# A minibinder against a GatB/Yqey domain protein

The target was a GatB/Yqey domain protein from Acidobacteriaceae, possibly one domain of a longer chain. Its site was a mostly helical surface, with a hydrophobic patch beside a stretch of basic and amide side chains. All structures and binding effects described here were computed, and none was measured in a laboratory.

Target sequence: MSEPGALETLISQQIVTAMKAHDADRTGALRLIKNALKNKSIEKRAPLTQAEGEQTLASMIKQRRDSIEQFSKGNRPDLVAKEQAEIVIIEEFLPKALDEAGLAALVSEALAELEGSLGHKPTQKEIGPAMKAVQGKLQAASLRADGRAVSELVKKALAG

Starting binder, 88 residues: RRRRPLSRRERREVAERLIRIVARIEPSSDDDDERNDADDIADVIRILVDEEITPDELRDLLLFYVRELGAASSRKFRPLIDAIRDIR

Computed backbone of the complex, before any changes:
């Protein structure tokens, strides 16, 4: 499914669909996505893998959430709404993100499975296998989570 | 104003002419946006002409997209815009 450059191709196809629907806002948002992916591809000097494309999209979302915080402080709900609408469009091309509670549950489940495999409760010695188990479950479920949040939850669970 | 879709041959000929013009757009070394815009327009042209389309539809969609890029006032894109307007 994921030939390098496939996400860029999909975005271009989506732009044409949005153009034919006369959806200027969606067309503009998709163009921003295409631009970001192209810039990353130029920096890499090769087409992006799916993972690299998704990382680029996640960064765009983070930037927009930072902007939303600033616009909220500045009492600009019009700009907040614009940023939120763009996030919704970007998220169409990403796996579903887990919230904190969902991630904690998934980490707990992964560690319980690892415990069964090891024959004892995992400790900090097993941080590598624990991280691999969690990432495997995320991938199998087509879910994403912030890597720092995953690491923090796994470390906490292993410490006690 | 033509009401019939362009033939496959006509679509290829229009696309080749437009893409040749796009390839001549030389961005400044410091302006990644102009290079991206040119590449982006070429991609959109290829997708649009891959499907059945009338000359009026093709012209109007391409003009819409050039405006969305903010390229409509750029001197470097003027030959492309003129060629798009000449799509019959």
């Amino acid at each position: 499914m994921s030939e390098p450059g496939a996400l860029e191709t999909l975005i271009s196809q989506q732009i044409v669909t949005a153009m034919k629907a006369h959806d200027a806002d969606r067309t503009g948002a998709l163009r921003l996505i295409k631009n970001a992916l192209k810039n990353k591809s130029i920096e890499k000097r090769a087409p992006l893998t799916q993972a690299e494309g998704e990382q680029t999209l996640a960064s765009m979302i983070k930037q927009r959430r930072d902007s939303i915080e600033q616009f909220s402080k500045g009492n600009r709900p019009d700009l907040v709404a614009k940023e939120q609408a763009e996030i919704v469009i970007i998220e169409e091309f990403l796996p579903k993100a887990l919230d904190e509670a969902g991630l904690a549950a998934l980490v707990s489940e992964a560690l319980a499975e690892l415990e069964g495999s090891l024959g004892h409760k995992p400790t900090q010695k097993e941080i590598g296998p624990a991280m691999k188990a969690v990432q495997g479950k995320l991938q199998a479920a087509s879910l994403r989570a912030d890597g720092r949040a995953v690491s923090e939850l796994v470390k906490k669970a292993l410490a006690g | 104003r033509r009401r019939r879709p362009l033939s496959r041959r006509e679509r290829r000929e229009v696309a080749e002419r437009l893409i040749r013009i796009v390839a001549r757009i030389e961005p400044s070394s410091d302006d990644d946006d102009e290079r991206n815009d040119a590449d982006d327009i070429a991609d959109v042209i290829r997708i649009l002409v891959d499907e059945e389309i009338t000359p009026d539809e093709l012209r109007d969609l391409l003009l819409f997209y050039v405006r969305e890029l903010g390229a409509a006032s750029s001197r470097k894109f003027r030959p492309l815009i003129d060629a798009i307007r000449d799509i019959r």

The binder's second helix laid aspartates against target Lys34 and Lys38, then joined the third helix in covering target Ile15, Val16 and Met19. Each candidate was made from the running best, initially this starting design, and compared with it. Mutated residues always belong to the binder, and their contact partners to the target.

## The second helix and its neighbours

The first candidate combined D40E and I47L. Asp40 had formed a salt bridge with target Lys34, while Ile47 lay against Ser12, Gln13 and Val16. The pair ranked far worse. The binder shifted, Glu40 paired with Arg31, Leu47 only grazed Val16, and binder Asn36 lost its hydrogen bonds. Charge and hydrophobicity were conserved, so side-chain length or branching probably mattered.

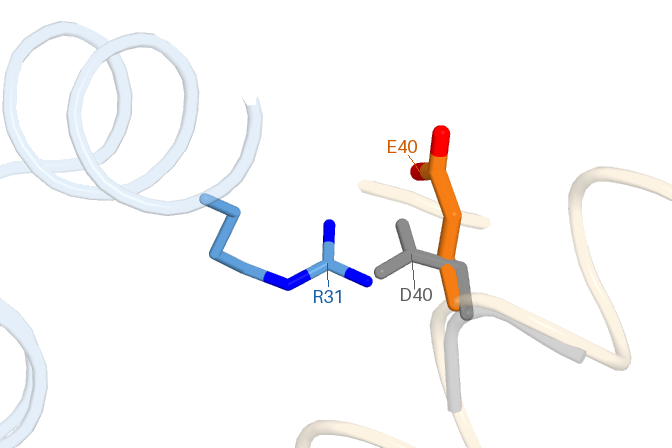
D40E near target Arg31, with the old binder overlaid on the new pose, the old side chain gray, the new one orange and target residues blue. Dashes in these pictures mark polar contacts in a single prediction; the description keeps to bonds found in a majority of the models.

Next came N36D, D40Q and V44I. Asn36 had hydrogen-bonded to target Asn35 and Asn39, Asp40 had paired with Lys34, and Val44 had touched Met19. The set was predicted to be strongly deleterious. In a displaced pose, Asp36 had no steady partner, Gln40 hydrogen-bonded to Arg31, and Ile44 touched Met19 and Arg31. The lost polar anchors may explain the slippage.

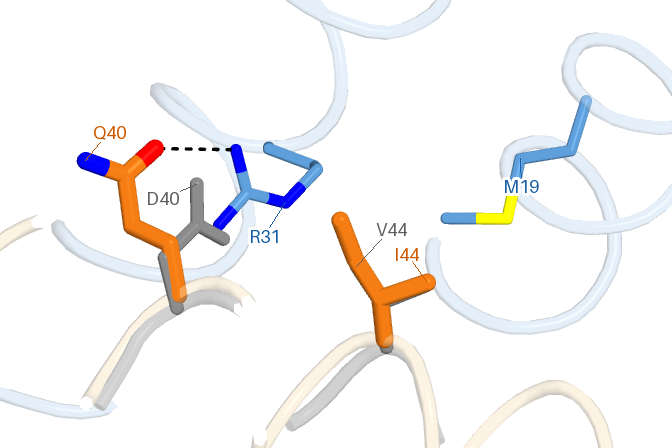
V44I and D40Q with target Met19 and Arg31, the old binder overlaid on the new pose.

D43E lengthened another salt-bridge partner of target Lys34, while L61G removed a side chain resting on Met19 and Lys20. Together they were expected to hurt badly, and no reliable complex emerged. Glycine was the likelier culprit, since it strips away hydrophobic surface and destabilizes helices.

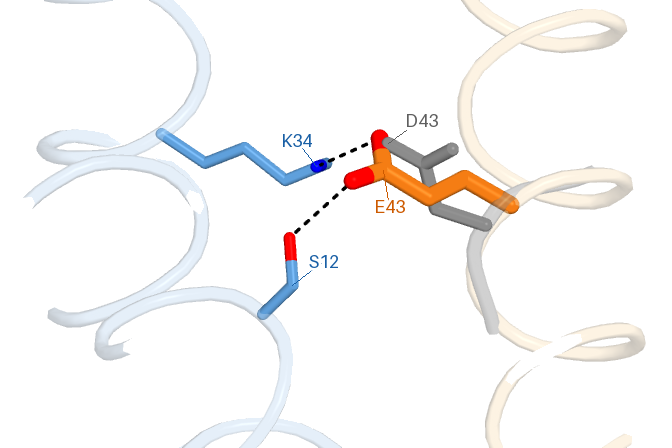
D43E with target Ser12 and Lys34.

I47V shortened the residue facing target Ser12, Gln13 and Val16, and Y65F took the hydroxyl off a ring touching Ile15, Met19 and Thr27. This candidate was predicted to be neutral and was not kept. Val47 held the same partners, and Phe65 retained Ile15 and Met19. Branching near the backbone at 47 and a ring at 65 apparently sufficed.

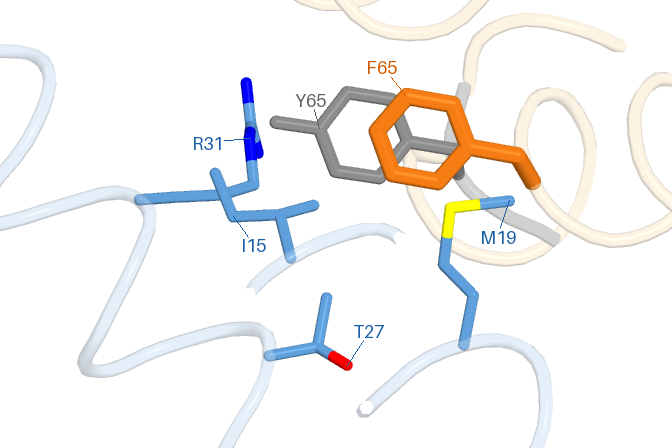
Y65F among target Ile15, Met19, Thr27 and Arg31.

N36L replaced the amide bonded to target Asn35 and Asn39, and D37N neutralized an aspartate that only brushed Arg31. The result ranked worse. Leu36 leaned on Lys38, Asn37 found no lasting partner, and binder Asp39 lost its salt bridge to Lys38. Leucine's inability to hydrogen-bond through its side chain plausibly contributed.

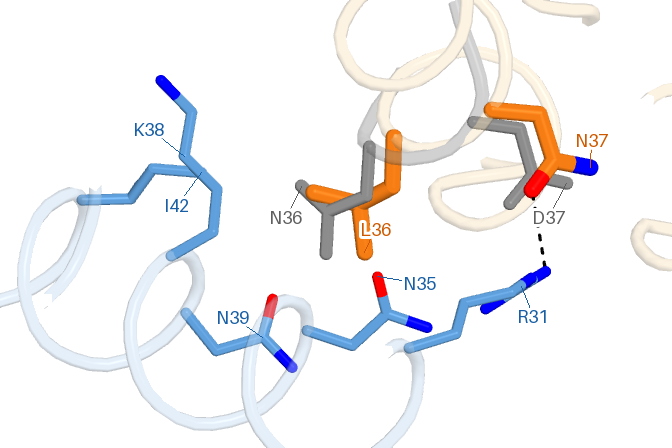
N36L and D37N near target Arg31, Asn35, Lys38 and Asn39.

D43Q removed a charge paired with target Lys34, and Y65D put a carboxylate where the ring had met Ile15, Met19 and Thr27. The combination was predicted to be severely damaging, and the binder could not be placed with confidence. Burying an acid against hydrophobic residues would be costly, though the lost salt bridge could also have counted.

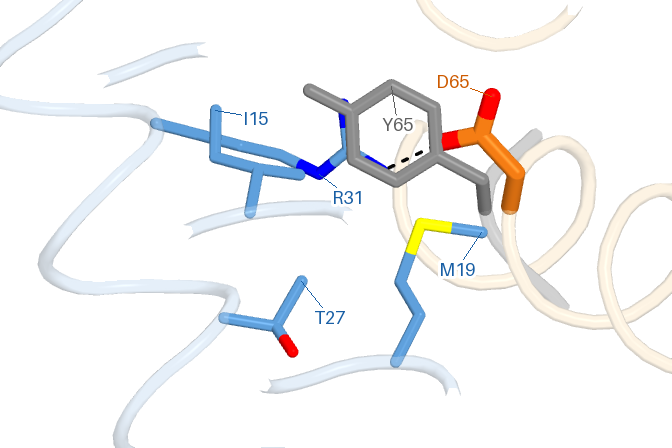
Y65D with target Ile15, Met19, Thr27 and Arg31.

D37Y, D39E and L48A altered, respectively, a marginal contact with target Arg31, a salt bridge to Lys38 and a hydrophobic contact with Val16. This candidate ranked far worse and gave no dependable pose. Added bulk at 37 or reduced cover at 48 could have been responsible, but there were no trustworthy contacts to tell them apart.

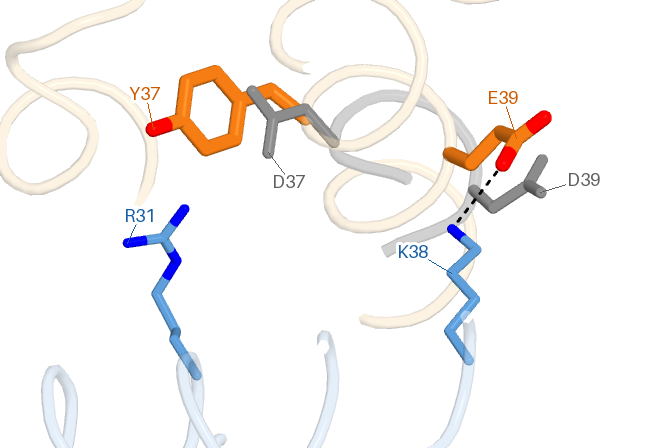
D39E and D37Y with target Arg31 and Lys38.

## The acidic face and the aromatic contact

D32N, D39S and D43E changed three aspartates, which had skimmed target Asn39, paired with Lys38 and paired with Lys34, respectively. They were predicted to be tolerated, without displacing the running best. Asn32 remained peripheral, Ser39 hydrogen-bonded to Lys38, and Glu43 kept the Lys34 salt bridge while adding a hydrogen bond to Ser12. Glutamate could evidently serve at 43, which cast more suspicion on L61G in the earlier pairing.

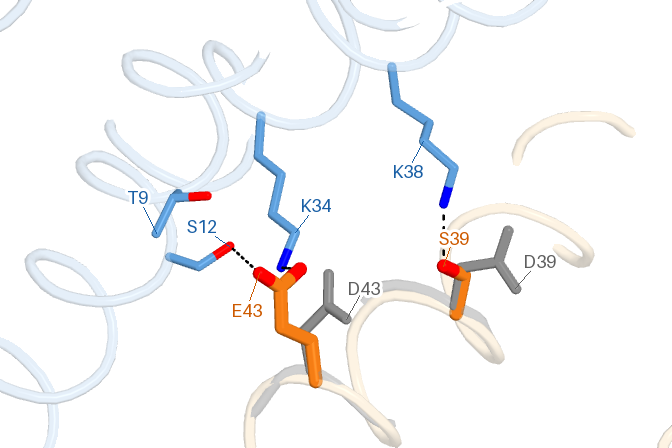
D43E and D39S with target Ser12, Lys34 and Lys38.

D39Q was then joined with Y65L, changing the partner of target Lys38 and the ring over Ile15, Met19 and Thr27. A large loss was predicted. Gln39 made only glancing contact with Lys34 and Lys38, and Leu65 kept just Met19. Leucine seemed unable to span the patch as a ring did.

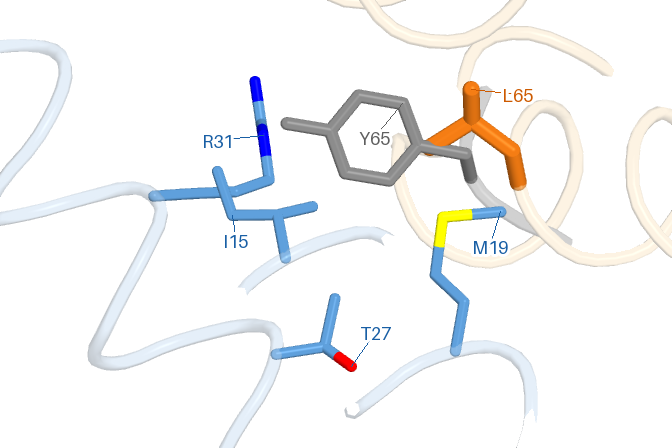
Y65L with target Ile15, Met19, Thr27 and Arg31.

Y65L appeared again with P27A, which changed a binder loop proline that had no steady target contact. This pair ranked worse. Ala27 likewise made no lasting contact, and Leu65 again held only Met19. That strengthened the case for the ring, although losing proline could have affected the loop.

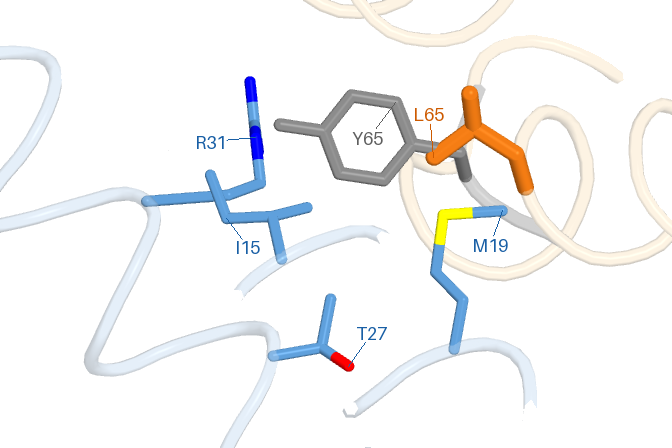
Y65L, from the candidate with P27A, beside target Ile15, Met19, Thr27 and Arg31.

R35E and E68Y changed residues at the margins, the former near target Ile42 and the latter near Ala24 and Arg31. With them came I47E, at the contact with Ser12, Gln13 and Val16. The trio was predicted to be highly deleterious, with no credible docking. A charge against Val16 was one plausible cause.

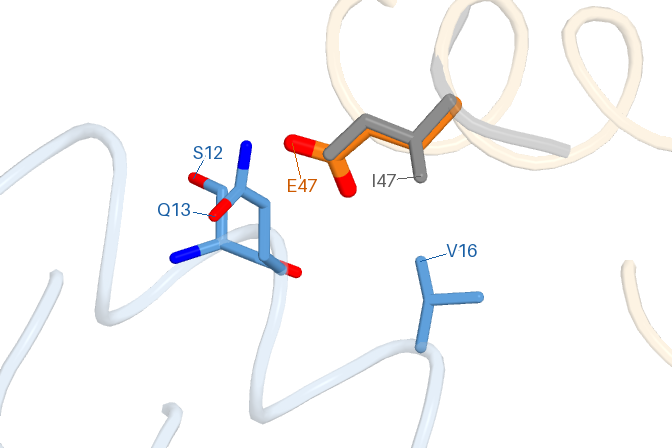
I47E with target Ser12, Gln13 and Val16, the variant overlaid on the earlier design's pose.

D37A and D40V removed the carboxylates that had brushed target Arg31 and paired with Lys34. They were expected to hurt. The binder moved, Ala37 had no steady partner, and Val40 settled against Arg31, with which binder Asp43 now formed a salt bridge. Again, replacing Asp40 coincided with a shift, suggesting that it helped set the helix's position.

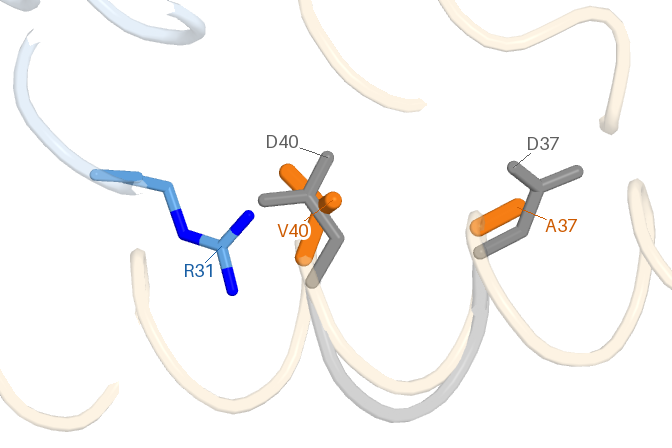
D40V and D37A near target Arg31, the old binder overlaid on the new pose.

## Around target Arg31 and Met19

D37N, E68N and L69M all lay near target Arg31. Asp37 had brushed it, Glu68 had lightly touched it and Ala24, and Leu69 had rested against it. This candidate ranked better and became the running best.

Asn37 now hydrogen-bonded to Arg31, and Met69 preserved the contact with it. Asn68 bonded to Arg31 through both side chain and backbone, lay against Thr27, and bonded to the Ala24 backbone. Short amides, which both donate and accept hydrogen bonds, seemed to suit this corner better than loosely engaged acids. Asn37 had found no partner alongside N36L, so its role probably depended on its neighbours.

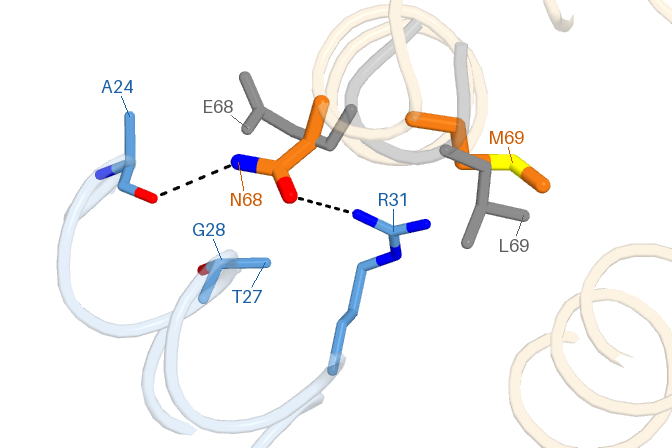
E68N and L69M with target Ala24, Thr27, Gly28 and Arg31.

On that background came D43Y, L48R and L61Y. Asp43 had paired with target Lys34, Leu48 had skirted Val16, Met19 and Lys20, and Leu61 had covered Met19 and Lys20. The candidate ranked far worse, and its pose was unresolved. Crowding, a lost salt bridge and an arginine near Lys20 were all possible causes.

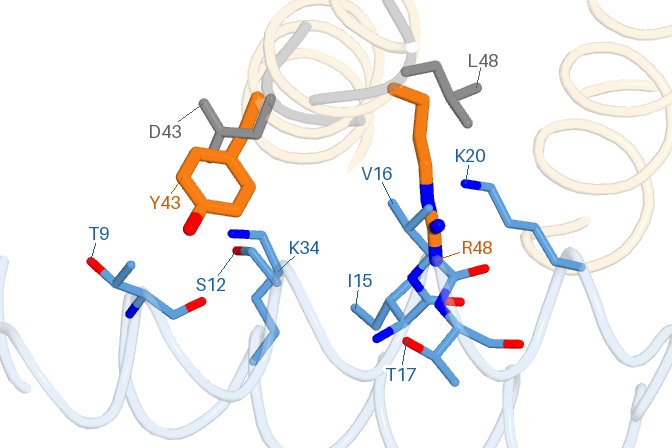
D43Y and L48R near target Ser12, Val16, Lys20 and Lys34, the variant overlaid on the earlier design's pose.

D33Q changed an aspartate just within reach of target Asn35, and V44I enlarged the valine on Met19. The pair was predicted to be beneficial and was carried forward as the running best. Gln33 settled against Asn35, Ile44 reached Ile15 and Val16 as well as Met19, and binder Asp40 moved its salt bridge to Lys38. The extra methyl group probably filled the hydrophobic patch more fully. V44I had earlier accompanied a large loss, but there Asn36 and Asp40 had also been replaced and the pose had slipped.

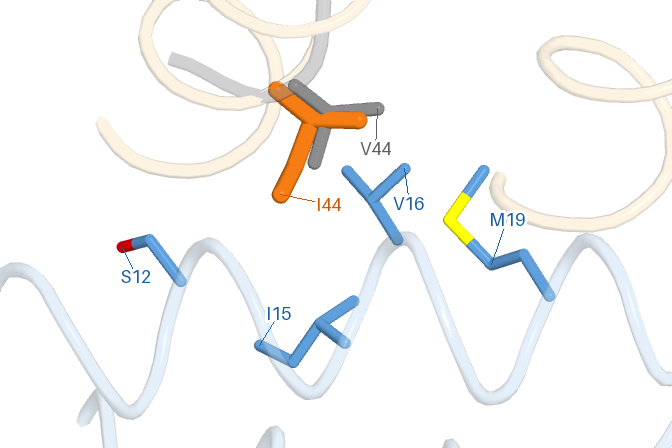
V44I with target Ser12, Ile15, Val16 and Met19.

D39Y replaced an aspartate by now only loosely touching target Lys38, and Y65W enlarged the ring against Ile15, Met19 and Arg31. The result was predicted to be deleterious. Tyr39 had no steady partner, while Trp65 extended to Thr27 and Lys34. Binder Gln33 lost target Asn35, and binder Asn36 lost Lys38 and Asn39. The larger ring may have gained its contacts at the expense of this polar end.

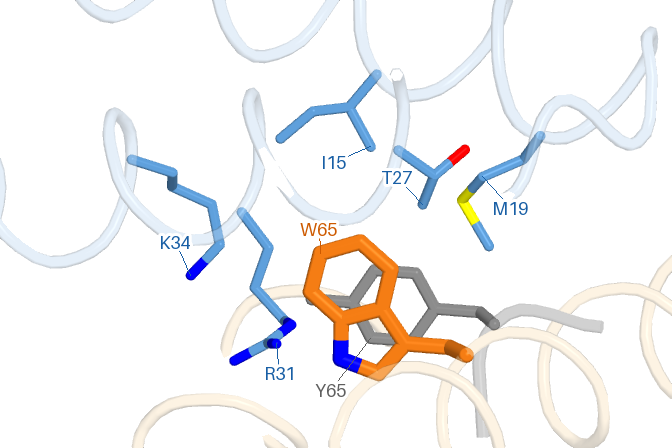
Y65W among target Ile15, Met19, Thr27, Arg31 and Lys34.

N36D, L61A and M69R were tested together. Asn36 had touched target Lys38 and bonded to Asn39, Leu61 had covered Met19 and Lys20, and Met69 had lain along Arg31. They were predicted to be very damaging. The pose shifted, Asp36 and Arg69 had no stable partners, and Ala61 kept only Met19. Repulsion between Arg69 and target Arg31 may have compounded the lost hydrogen bond and thinner packing.

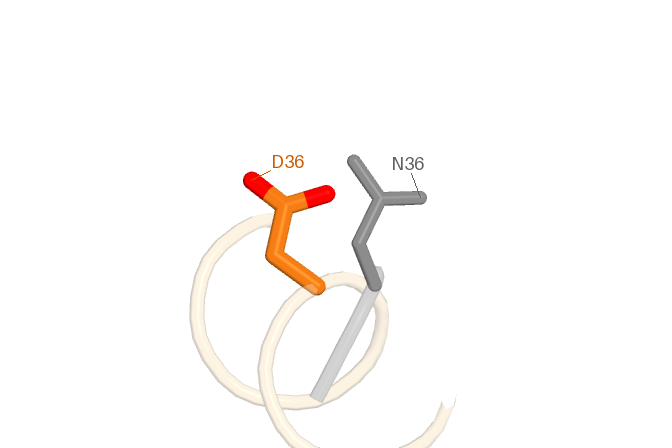
N36D, with the old binder overlaid on the new pose and no target residue close enough to draw.

D32Q, D40Y and D43Y replaced an aspartate against target Asn39 and the two that engaged Lys34 and Lys38. This candidate ranked far worse. The binder docked differently, with Gln32 disengaged, Tyr40 on Arg31, and Tyr43 on Ile15, Met19 and Arg31. The rings apparently could not make up for the salt bridges.

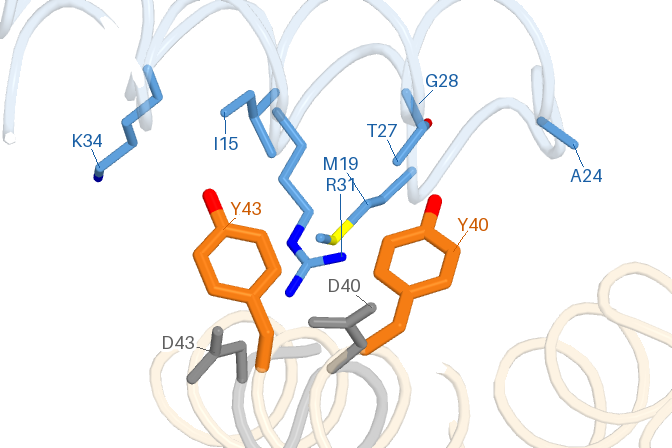
D43Y and D40Y near target Ile15, Met19, Arg31 and Lys34, the old binder overlaid on the new pose.

## The resulting interface

The best design overall carried D33Q, D37N, V44I, E68N and L69M. It ranked far better than the start, and its interface was predicted with confidence.

Final sequence: RRRRPLSRRERREVAERLIRIVARIEPSSDDDQERNNADDIADIIRILVDEEITPDELRDLLLFYVRNMGAASSRKFRPLIDAIRDIR

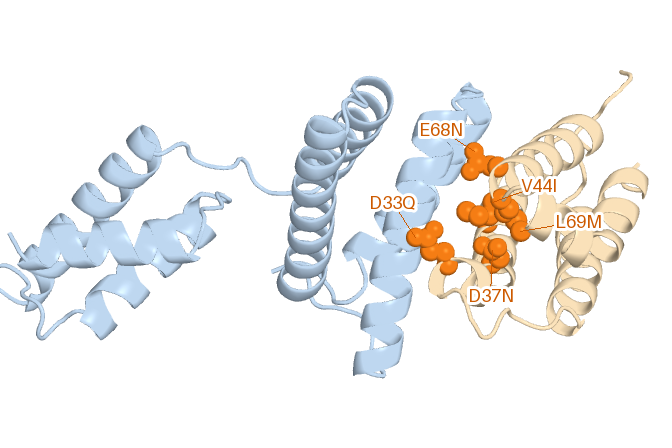
The final complex, with the target pale blue, the binder pale orange and the side chains that differ from the start as orange spheres.

Because mutations always came in groups, the preferences at single positions remained inferences. Over target Ile15, Val16 and Met19, the predictions favored closely fitting hydrophobic side chains: isoleucine at binder position 44, isoleucine or valine at 47, leucine at 48 and 61, and tyrosine or phenylalanine at 65. Binder Phe64, never varied, completed the cover.

Facing target Lys34 and Lys38, they favored aspartate at binder position 40 and either acid at 43, while 39 could accept serine. Amides at binder positions 33 and 36 suited target Asn35 and Asn39. Around target Arg31, the favored combination was asparagine at 37 and 68 with methionine at 69, and Asn68 also bonded to the target backbone at Ala24 and Gly28.

The predictions argued against putting charges on the hydrophobic patch, shrinking binder Leu61, replacing the ring at 65 with leucine or tryptophan, and giving up binder Asn36 or Asp40. They favored added contacts where the binder stayed in place and kept its polar anchors.